# Reading a tryptophan-edged helical site, one mutation at a time

The most distinctive feature of this site is a tryptophan, a broad aromatic side chain that a binder can cover with greasy groups or meet with a polar one. Around it lie glutamines, a run of leucines, a tyrosine and an aspartate. The target is the polymerase nucleotidyl transferase domain-containing protein from Thermococcus barophilus.

Every structure and every outcome below is computed, not measured. Whether any of these designs really binds is unknown.

Target sequence: MKDYKKIAEEFGREVSKLLGDQLVKVILFGSVARGKERENSDIDVLIIVRDNSWKIQQDVSGIVLKYLIKYGVYISVKVVTEEEFEIMRDMHSSFYHEVFREGIRIA

Starting design, a 68-residue minibinder: MLERIRRIIRKIAKEQRINPADQRLAEKFFRHYVGKLRRLASSPEQAREVERIALELLPALIRRLSRR

The two are predicted to dock like this:
Amino acid sequence: MKDYKKIAEEFGREVSKLLGDQLVKVILFGSVARGKERENSDIDVLIIVRDNSWKIQQDVSGIVLKYLIKYGVYISVKVVTEEEFEIMRDMHSSFYHEVFREGIRIA
Amino acid sequence: MLERIRRIIRKIAKEQRINPADQRLAEKFFRHYVGKLRRLASSPEQAREVERIALELLPALIRRLSRR
């Protein structure tokens, strides 16, 4: 079975290099963060950025494609701004709680 | 655009004998990431770029998945 957590950590470093100052943090969540991944699990990742521009979305999509080609692994990414993440916290969203309880910062 | 790309993926998957799981991965990528870029496109230039990216990257993705 692939080492999904190691792949996720590599992805986080590549995202950090590409996005530079626009990146706030990268958080792994979902089954891989819980240590419950199975063969063919998605890697669930939250990317928090300062501004969610067209270029950011394009860059992230390119890295995801690279990992699908290289490892055959689907990285399911949600990109939010700092403001959007704070709103999710203030609204007590179930998504925020999943990330807060189980998320692992990987960049 | 998404329906055209889905048809192309299905045609290539049949011709290359790509298993259904790999075909679904290719379709998932195009639906989620290409679809997002299309929804966020705010100009005709950006919309054309999304289509160009999708059509240029599709053969490479299919070839990689067909080797698995």
């Amino acid at each position: 079975m692939k080492d999904y957590k190691k792949i996720a950590e590599e992805f986080g470093r590549e995202v950090s290099k590409l996005l530079g100052d626009q990146l706030v943090k990268v958080i792994l969540f979902g089954s891989v963060a819980r240590g419950k991944e199975r063969e063919n699990s998605d890697i669930d990742v939250l990317i928090i950025v300062r501004d969610n521009s067209w270029k950011i979305q394009q860059d992230v999509s390119g890295i995801v494609l690279k990992y699908l080609i290289k490892y055959g692994v689907y990285i399911s990414v949600k990109v939010v701004t700092e403001e959007e993440f704070e709103i999710m916290r203030d609204m007590h969203s179930s998504f925020y709680h999943e990330v807060f309880r189980e998320g692992i910062r990987i960049a | 655009m998404l329906e055209r790309i889905r048809r192309i993926i299905r045609k290539i998957a049949k011709e290359q004998r790509i298993n259904p799981a790999d075909q679904r991965l290719a379709e998932k990528f195009f639906r989620h990431y290409v679809g997002k870029l299309r929804r966020l496109a705010s100009s005709p230039e950006q919309a054309r770029e999304v289509e160009r990216i999708a059509l240029e990257l599709l053969p490479a993705l299919i070839r990689r998945l067909s080797r698995r």

The tryptophan is W54 of the target. In the starting model, two binder helices cover the site. Helix 2 supplies L25, K28, F29, Y33, K36, L37 and L40; helix 3 supplies Q46, V50, L57, L61 and R64. K28 pairs with target D42, while F29 sits among target V64, L65 and L68. Each step mutates the running best, which at first is the starting design.

## Step 1: F29G, A41K, E49H

Binder F29, in helix 2, rests on target V64, L65 and L68. A41, in the loop between the helices, touches W54, and E49 in helix 3 only grazes Q58. What happens when glycine, lysine and histidine replace them?

Prediction: the variant ranks far worse, and the running best stays. The model settles on no trustworthy placement, so there are no new contacts to read. A likely contributor is F29G, which removes a whole hydrophobic side chain, but the three mutations are not separated.

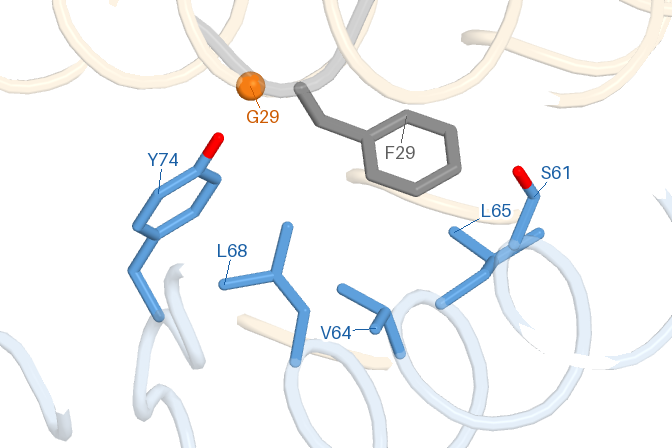
F29G laid onto the earlier design's pose, with the old side chain gray, the new one orange and target residues S61, V64, L65, L68 and Y74 blue. These views use one predicted model apiece and draw its polar contacts as dashes; only those that persist from model to model count as bonds in the text.

## Step 2: Q46E

Binder Q46, near the start of helix 3, lies against W54. Glutamate is almost the same size but carries a negative charge. Does the swap matter?

Prediction: binding is far weaker, and the running best is unchanged. The new interface cannot be read with confidence. With size nearly constant, the added charge is the likely cause, though the contacts do not show why it costs so much.

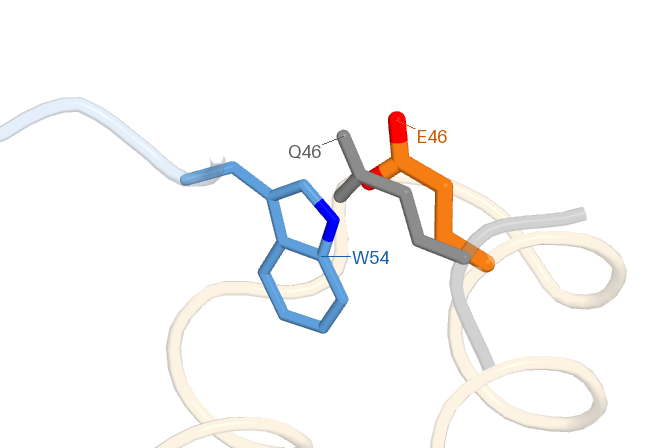
Q46E laid onto the earlier design's pose, beside target W54.

## Step 3: F29L, K36Q

F29 again covers V64, L65 and L68, and K36, further along helix 2, touches Q57. Leucine keeps position 29 hydrophobic; glutamine keeps position 36 polar but uncharged. Is that close enough?

Prediction: predicted affinity falls by a large margin, and the running best holds. No dependable arrangement emerges. Leucine is smaller than phenylalanine and lacks its ring, which may leave the hydrophobic patch less well covered, but K36Q could share the blame.

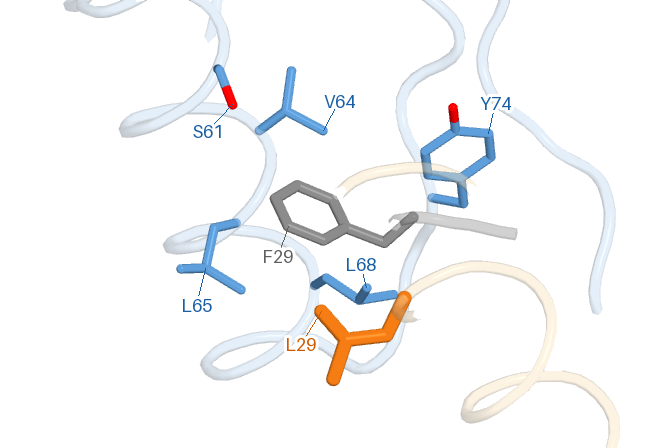
F29L, with target residues S61, V64, L65, L68 and Y74.

## Step 4: Y33F, K36N, L37Y

Binder Y33, in the middle of helix 2, touches S61, V64, Y74 and V77, and its side chain hydrogen-bonds to the backbone of I75 and V77. K36 meets Q57; L37 contacts W54, Q57 and Q58. How does the trio fare?

Prediction: this one is predicted to bind worse, so it is set aside. The modelled contacts are too uncertain to compare. Y33F removes the hydroxyl that made those hydrogen bonds, a plausible loss, though either partner may also contribute.

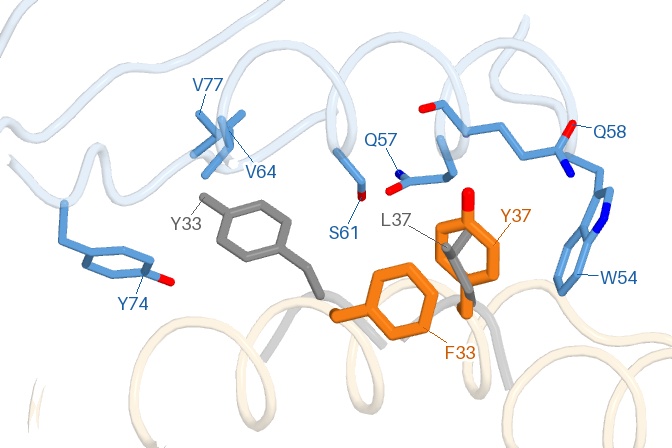
L37Y and Y33F, with target residues W54, Q57, Q58, S61, V64, Y74 and V77.

## Step 5: Y33L, Q46A, R64H

Y33 has the contacts just described, Q46 lies on W54, and R64, near the end of helix 3, rests on I69. Can leucine, alanine and histidine take over?

Prediction: the design ranks far worse and is not carried forward. Its placement on the target is unreliable. Leucine can offer neither tyrosine's ring nor its hydroxyl, which probably hurts, but the step cannot apportion the loss among three sites.

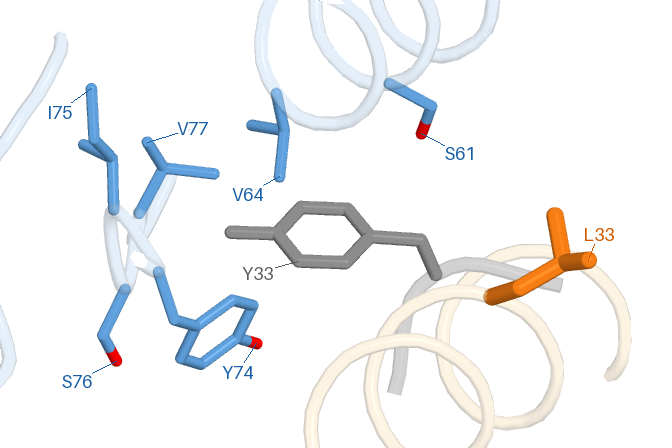
Y33L, with target residues S61, V64, Y74, I75, S76 and V77.

## Step 6: K28M

Binder K28, in helix 2, forms a salt bridge with target D42 and also lies along Y74. Methionine is similarly long but uncharged. Is length enough?

Prediction: predicted binding is much weaker, and the running best remains. No confident interface replaces the old one. As a lone mutation, this points to the charge itself: methionine cannot pair with the acidic D42.

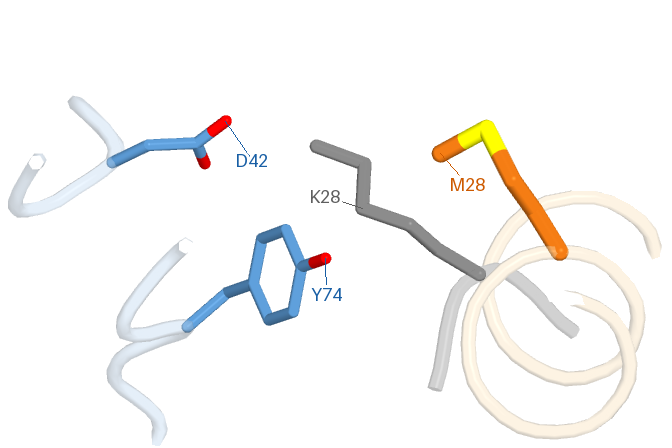
K28M, with target residues D42 and Y74.

## Step 7: L37V

L37 touches W54, Q57 and Q58. Valine is also hydrophobic, but shorter. Does one carbon fewer make a difference?

Prediction: the variant is predicted to bind far worse, and the running best stands. The model gives no firm contacts for V37. Since nothing else changes, lost reach towards W54 and the glutamines is a reasonable explanation.

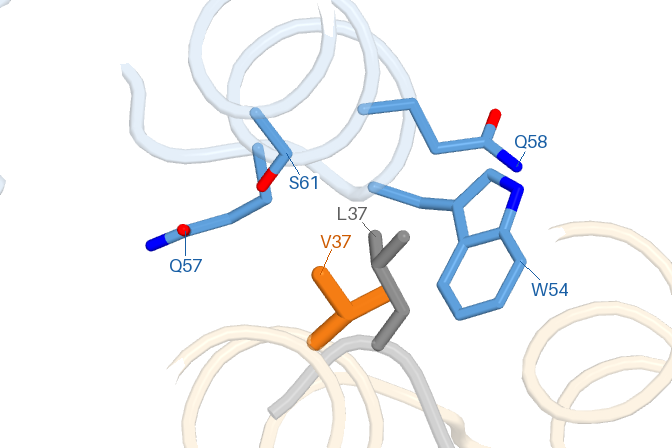
L37V, with target residues W54, Q57, Q58 and S61.

## Step 8: P59S

P59 sits within helix 3 and makes no lasting contact with the target. Can replacing it with serine affect binding at all?

Prediction: yes, predicted affinity rises by a large margin, and P59S joins the running best. S59 does not touch the target either. Elsewhere, E49 gains a hydrogen bond to W54, while Y33 loses V77 and L37 loses Q58. Proline fits poorly inside a helix because it lacks a backbone NH, so the benefit may come from a better-formed binder helix.

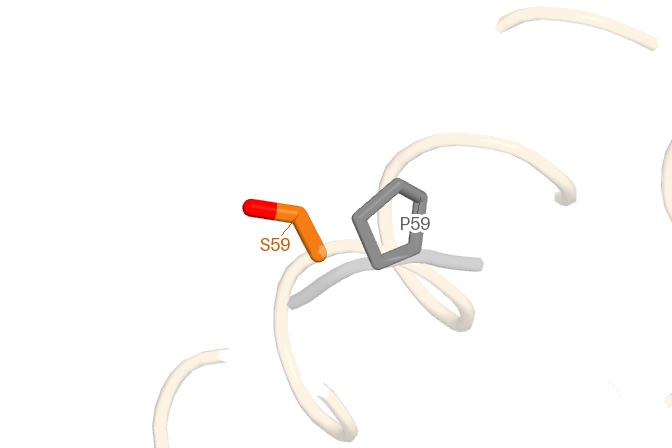
P59S, where no target residue is close enough to be drawn.

## Step 9: L25V, A41F

In the new running best, L25, early in helix 2, touches L68 and G72, and A41 touches W54. One mutation trims a side chain; the other adds a large aromatic one. What is the net effect?

Prediction: the pair ranks far worse, leaving the running best as it was. Neither new residue has a credible modelled position. Valine reaches less far than leucine, and phenylalanine needs much more room than alanine; either could be responsible.

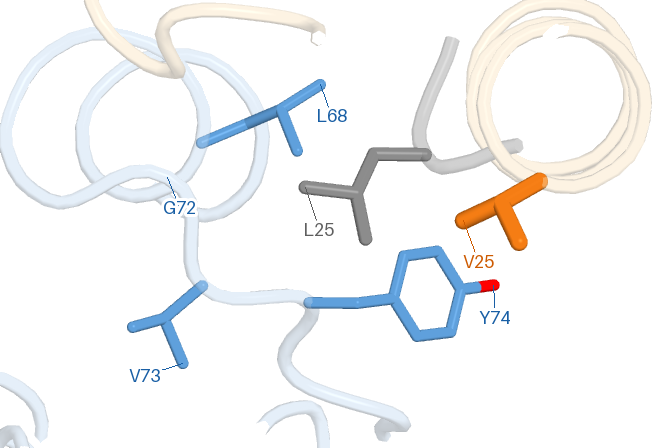
L25V laid onto the earlier design's pose, with target residues L68, G72, V73 and Y74.

## Step 10: L37A, E56M

L37 now contacts W54 and Q57, and E56, in helix 3, lies against L65. Alanine shortens the first; methionine makes the second hydrophobic. Better or worse?

Prediction: predicted binding is far weaker, and the mutations are dropped. The interface is not resolved with confidence. Alanine leaves little side chain to cover W54, in keeping with the result for L37V, though E56M is not tested alone.

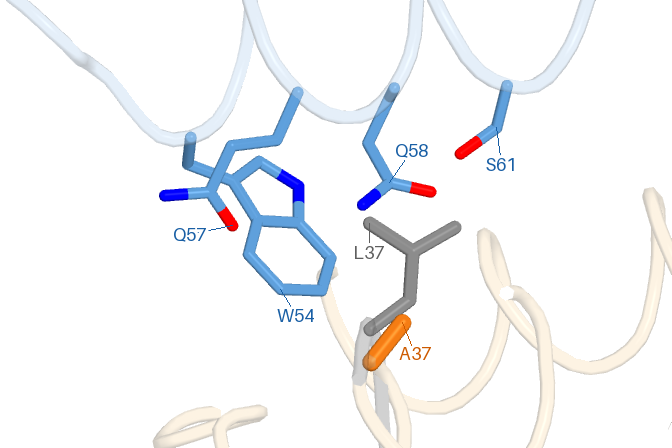
L37A, with target residues W54, Q57, Q58 and S61.

## Step 11: A21M, K28R, Y33Q

A21, at the start of helix 2, has no steady partner on the target. K28 holds D42 and touches Y74. Y33 contacts S61, V64 and Y74 and hydrogen-bonds to the backbone of I75 and V77. What do the replacements keep?

Prediction: the design ranks far worse, so the running best is kept. Here the contacts are readable. M21 reaches N40, R28 retains both the salt bridge and Y74, and K36 gains a hydrogen bond to Q57. Q33, however, keeps only a hydrogen bond to S61. Losing the tyrosine's broad contact is the likeliest cost, although the mutations came together.

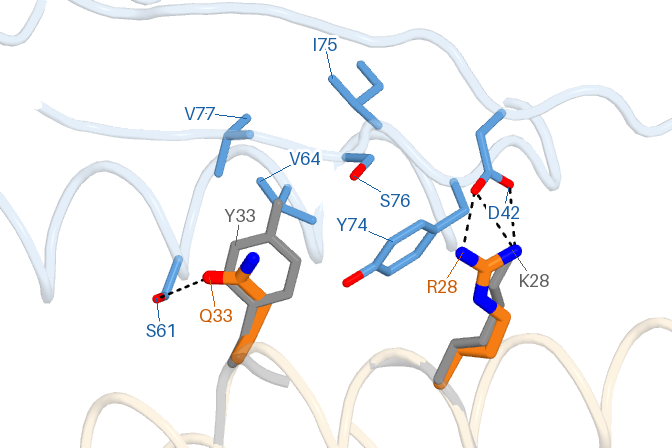
Y33Q and K28R, with target residues D42, S61, V64, Y74, I75, S76 and V77.

## Step 12: K36N, E49N, R63H

K36 is now at the fringe of Q57, and R63, late in helix 3, is at the fringe of I69. E49 hydrogen-bonds to W54 and lies against Q58. Can shorter or differently charged side chains serve?

Prediction: predicted affinity drops sharply, and the running best is retained. No trustworthy contacts appear. E49 had the most to lose, and asparagine is shorter as well as uncharged, but this remains a suspicion within a group of three.

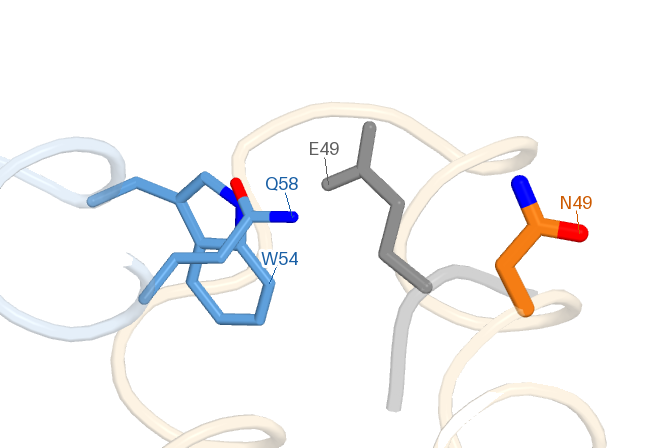
E49N laid onto the earlier design's pose, with target residues W54 and Q58.

## Step 13: Y33M, A41E, R52T

Y33 still contacts S61, V64 and Y74 and bonds to the backbone of I75 and V77. A41 touches W54; R52, in helix 3, only skims Q58. Does methionine, with its length and greasiness, make up for tyrosine?

Prediction: the trio is predicted to bind far worse and goes no further. The model is unsure of the whole arrangement. Methionine has no hydroxyl to replace the tyrosine's hydrogen bonds, a probable factor that A41E and R52T prevent us from isolating.

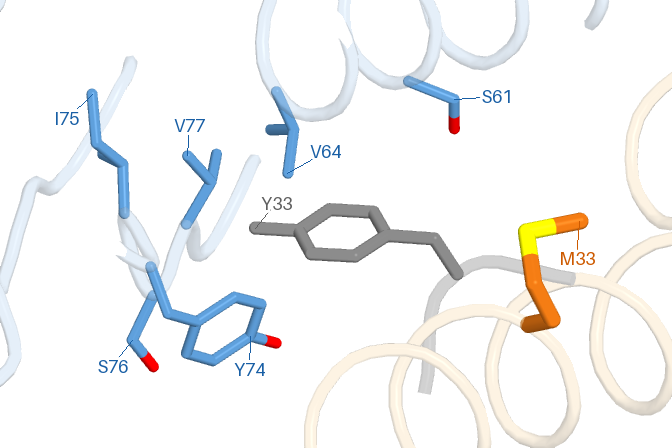
Y33M, with target residues S61, V64, Y74, I75, S76 and V77.

## Step 14: L37M, I53A, R64I

L37 covers W54 and Q57. I53, in helix 3, lightly brushes Q58, S61 and L65. R64 hydrogen-bonds through its side chain to the backbone of I69. Which way does this combination go?

Prediction: it ranks better and becomes the running best. The binder shifts on the target. M37 keeps W54 and Q57, the backbone of A53 hydrogen-bonds to Q58, and I64 touches K66 and I69. L25 gains V73; F29 gains S61 and Y74 but loses L68; Y33 loses V64 and Y74. Methionine is long enough to preserve L37's contacts, but the gain belongs to the group.

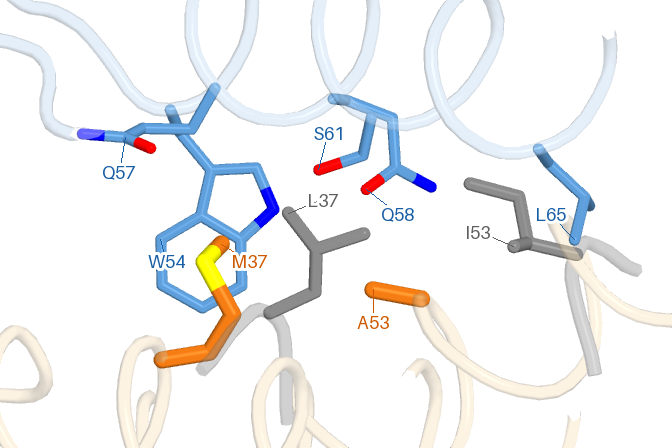
L37M and I53A, with target residues W54, Q57, Q58, S61 and L65.

## Step 15: N19S

N19 lies in the loop before helix 2, with no steady contact to the target. Does serine there change anything?

Prediction: binding is about the same, and the running best keeps N19. S19 makes no lasting contact either, which fits a position away from the interface.

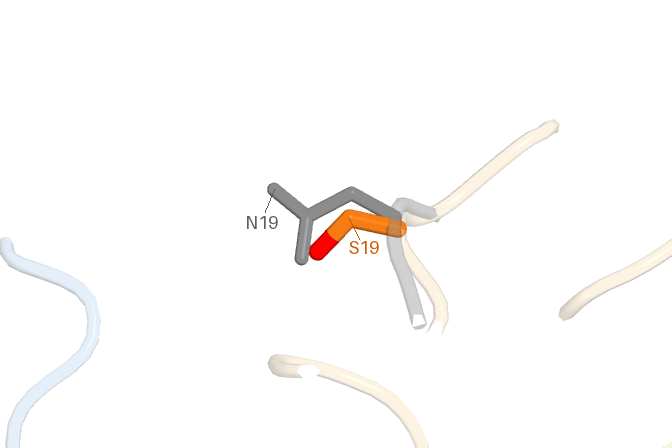
N19S, where no target residue is close enough to be drawn.

## Step 16: A26V, H32E

A26, in helix 2, barely meets L68, and H32, further along, hydrogen-bonds to Y74. Valine adds bulk; glutamate brings a negative charge. Help or harm?

Prediction: the pair is predicted to bind better and becomes the running best. V26 now rests firmly on L68. E32 keeps the hydrogen bond to Y74 and also lies against it, while L25 exchanges V73 for Y74. Extra hydrophobic contact at L68 is a plausible benefit, but the two mutations share the credit.

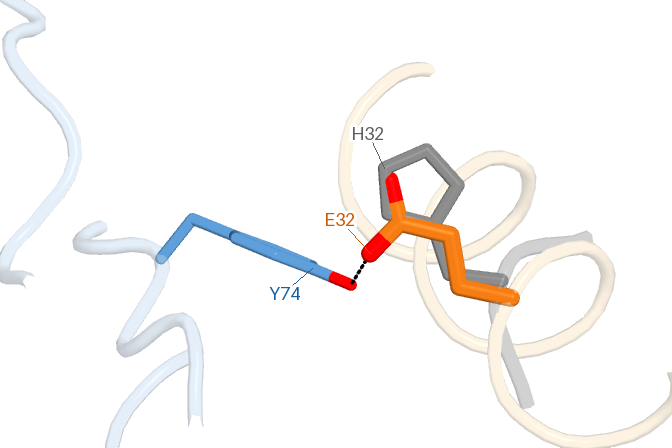
H32E, with target residue Y74.

## Step 17: N19S, Y33N

N19 remains clear of the target. Y33, since the binder shifted, hydrogen-bonds to Q58 and touches S61. With fewer contacts to lose, is Y33 now replaceable?

Prediction: the variant ranks far worse, and the running best survives. No reliable new contacts can be read. N19S was nearly neutral alone in the preceding background, so suspicion falls on Y33N, whose side chain is much smaller and has no ring.

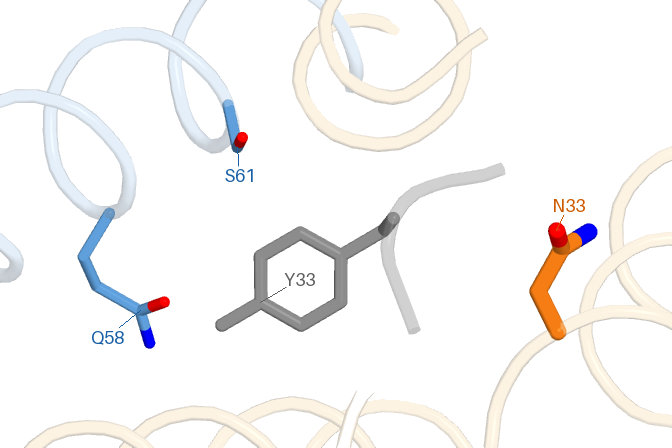
Y33N laid onto the earlier design's pose, with target residues Q58 and S61.

## Step 18: K28T, E32W, E56L

K28 pairs with D42 and touches Y74, E32 hydrogen-bonds to Y74 and lies against it, and E56 barely reaches Q58. What do threonine, tryptophan and leucine do?

Prediction: predicted binding is far weaker, and the running best stays. The new placement is not dependable. Threonine is short and uncharged, so it cannot replace the salt bridge to D42; the other two mutations may add to the damage.

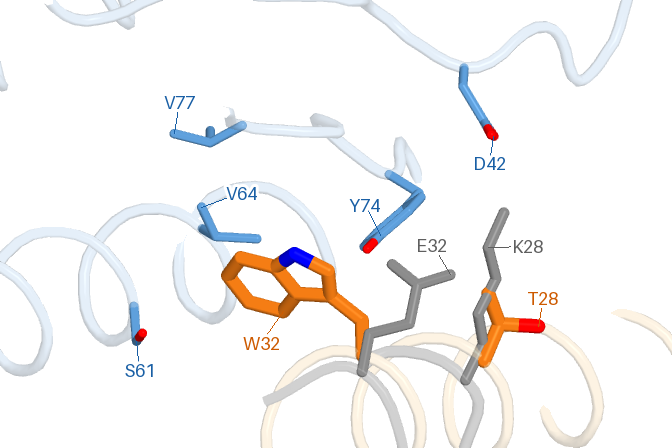
E32W and K28T, with target residues D42, S61, V64, Y74 and V77.

## The final design

The overall best is the design from step 16, carrying A26V, H32E, L37M, I53A, P59S and R64I. It ranks far better than the start, and its modelled interface is confident.

Final design: MLERIRRIIRKIAKEQRINPADQRLVEKFFREYVGKMRRLASSPEQAREVERAALELLSALIRILSRR

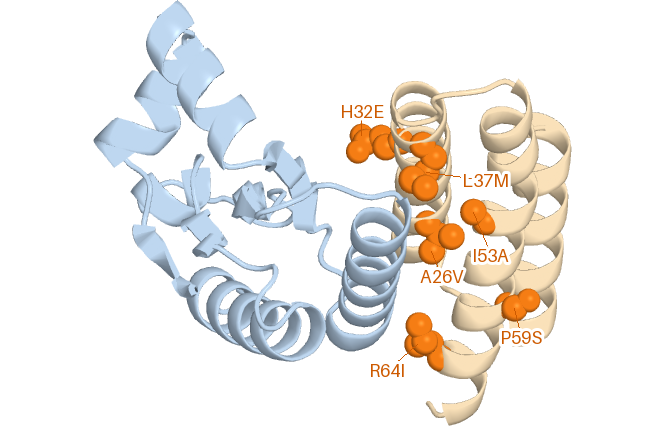
The whole final complex, with the target pale blue, the binder pale orange and the side chains that differ from the start shown as orange spheres.

## What this target wants from a binder

The predictions favor a two-helix surface, hydrophobic along most of its length, with a few well-placed polar groups.

At position 28, they favor a positive charge facing D42. K28M fails alone, and K28T fails in company. K28R keeps the salt bridge, but its step also fails, so lysine is the safer choice.

Position 37 needs a side chain that reaches W54 and Q57. Leucine and methionine both do so; valine alone is far worse, and the steps with alanine or tyrosine also lose. Position 46, also against W54, favors neutral glutamine over glutamate. Alanine there is tested only in a losing group.

Keep tyrosine at 33: phenylalanine, leucine, glutamine, methionine and asparagine all appear in losing steps, though never alone. Phenylalanine at 29 deserves similar caution, since glycine and leucine both lose in combinations.

Around L68, L65 and I69, the final model uses hydrophobic residues: L25, V26, F29, L61 and I64. Glutamate at 32 suits Y74 in the model, and alanine at 53 accompanies a backbone hydrogen bond to Q58. The gains involving 26, 32, 37, 53 and 64 came in groups, so their separate worth is unsettled.

Finally, look beyond the contacts. Replacing the proline at 59 brings a large predicted gain without touching the target. Avoid proline within a binder helix, avoid removing the charge that meets D42, and avoid shortening the side chain that covers W54.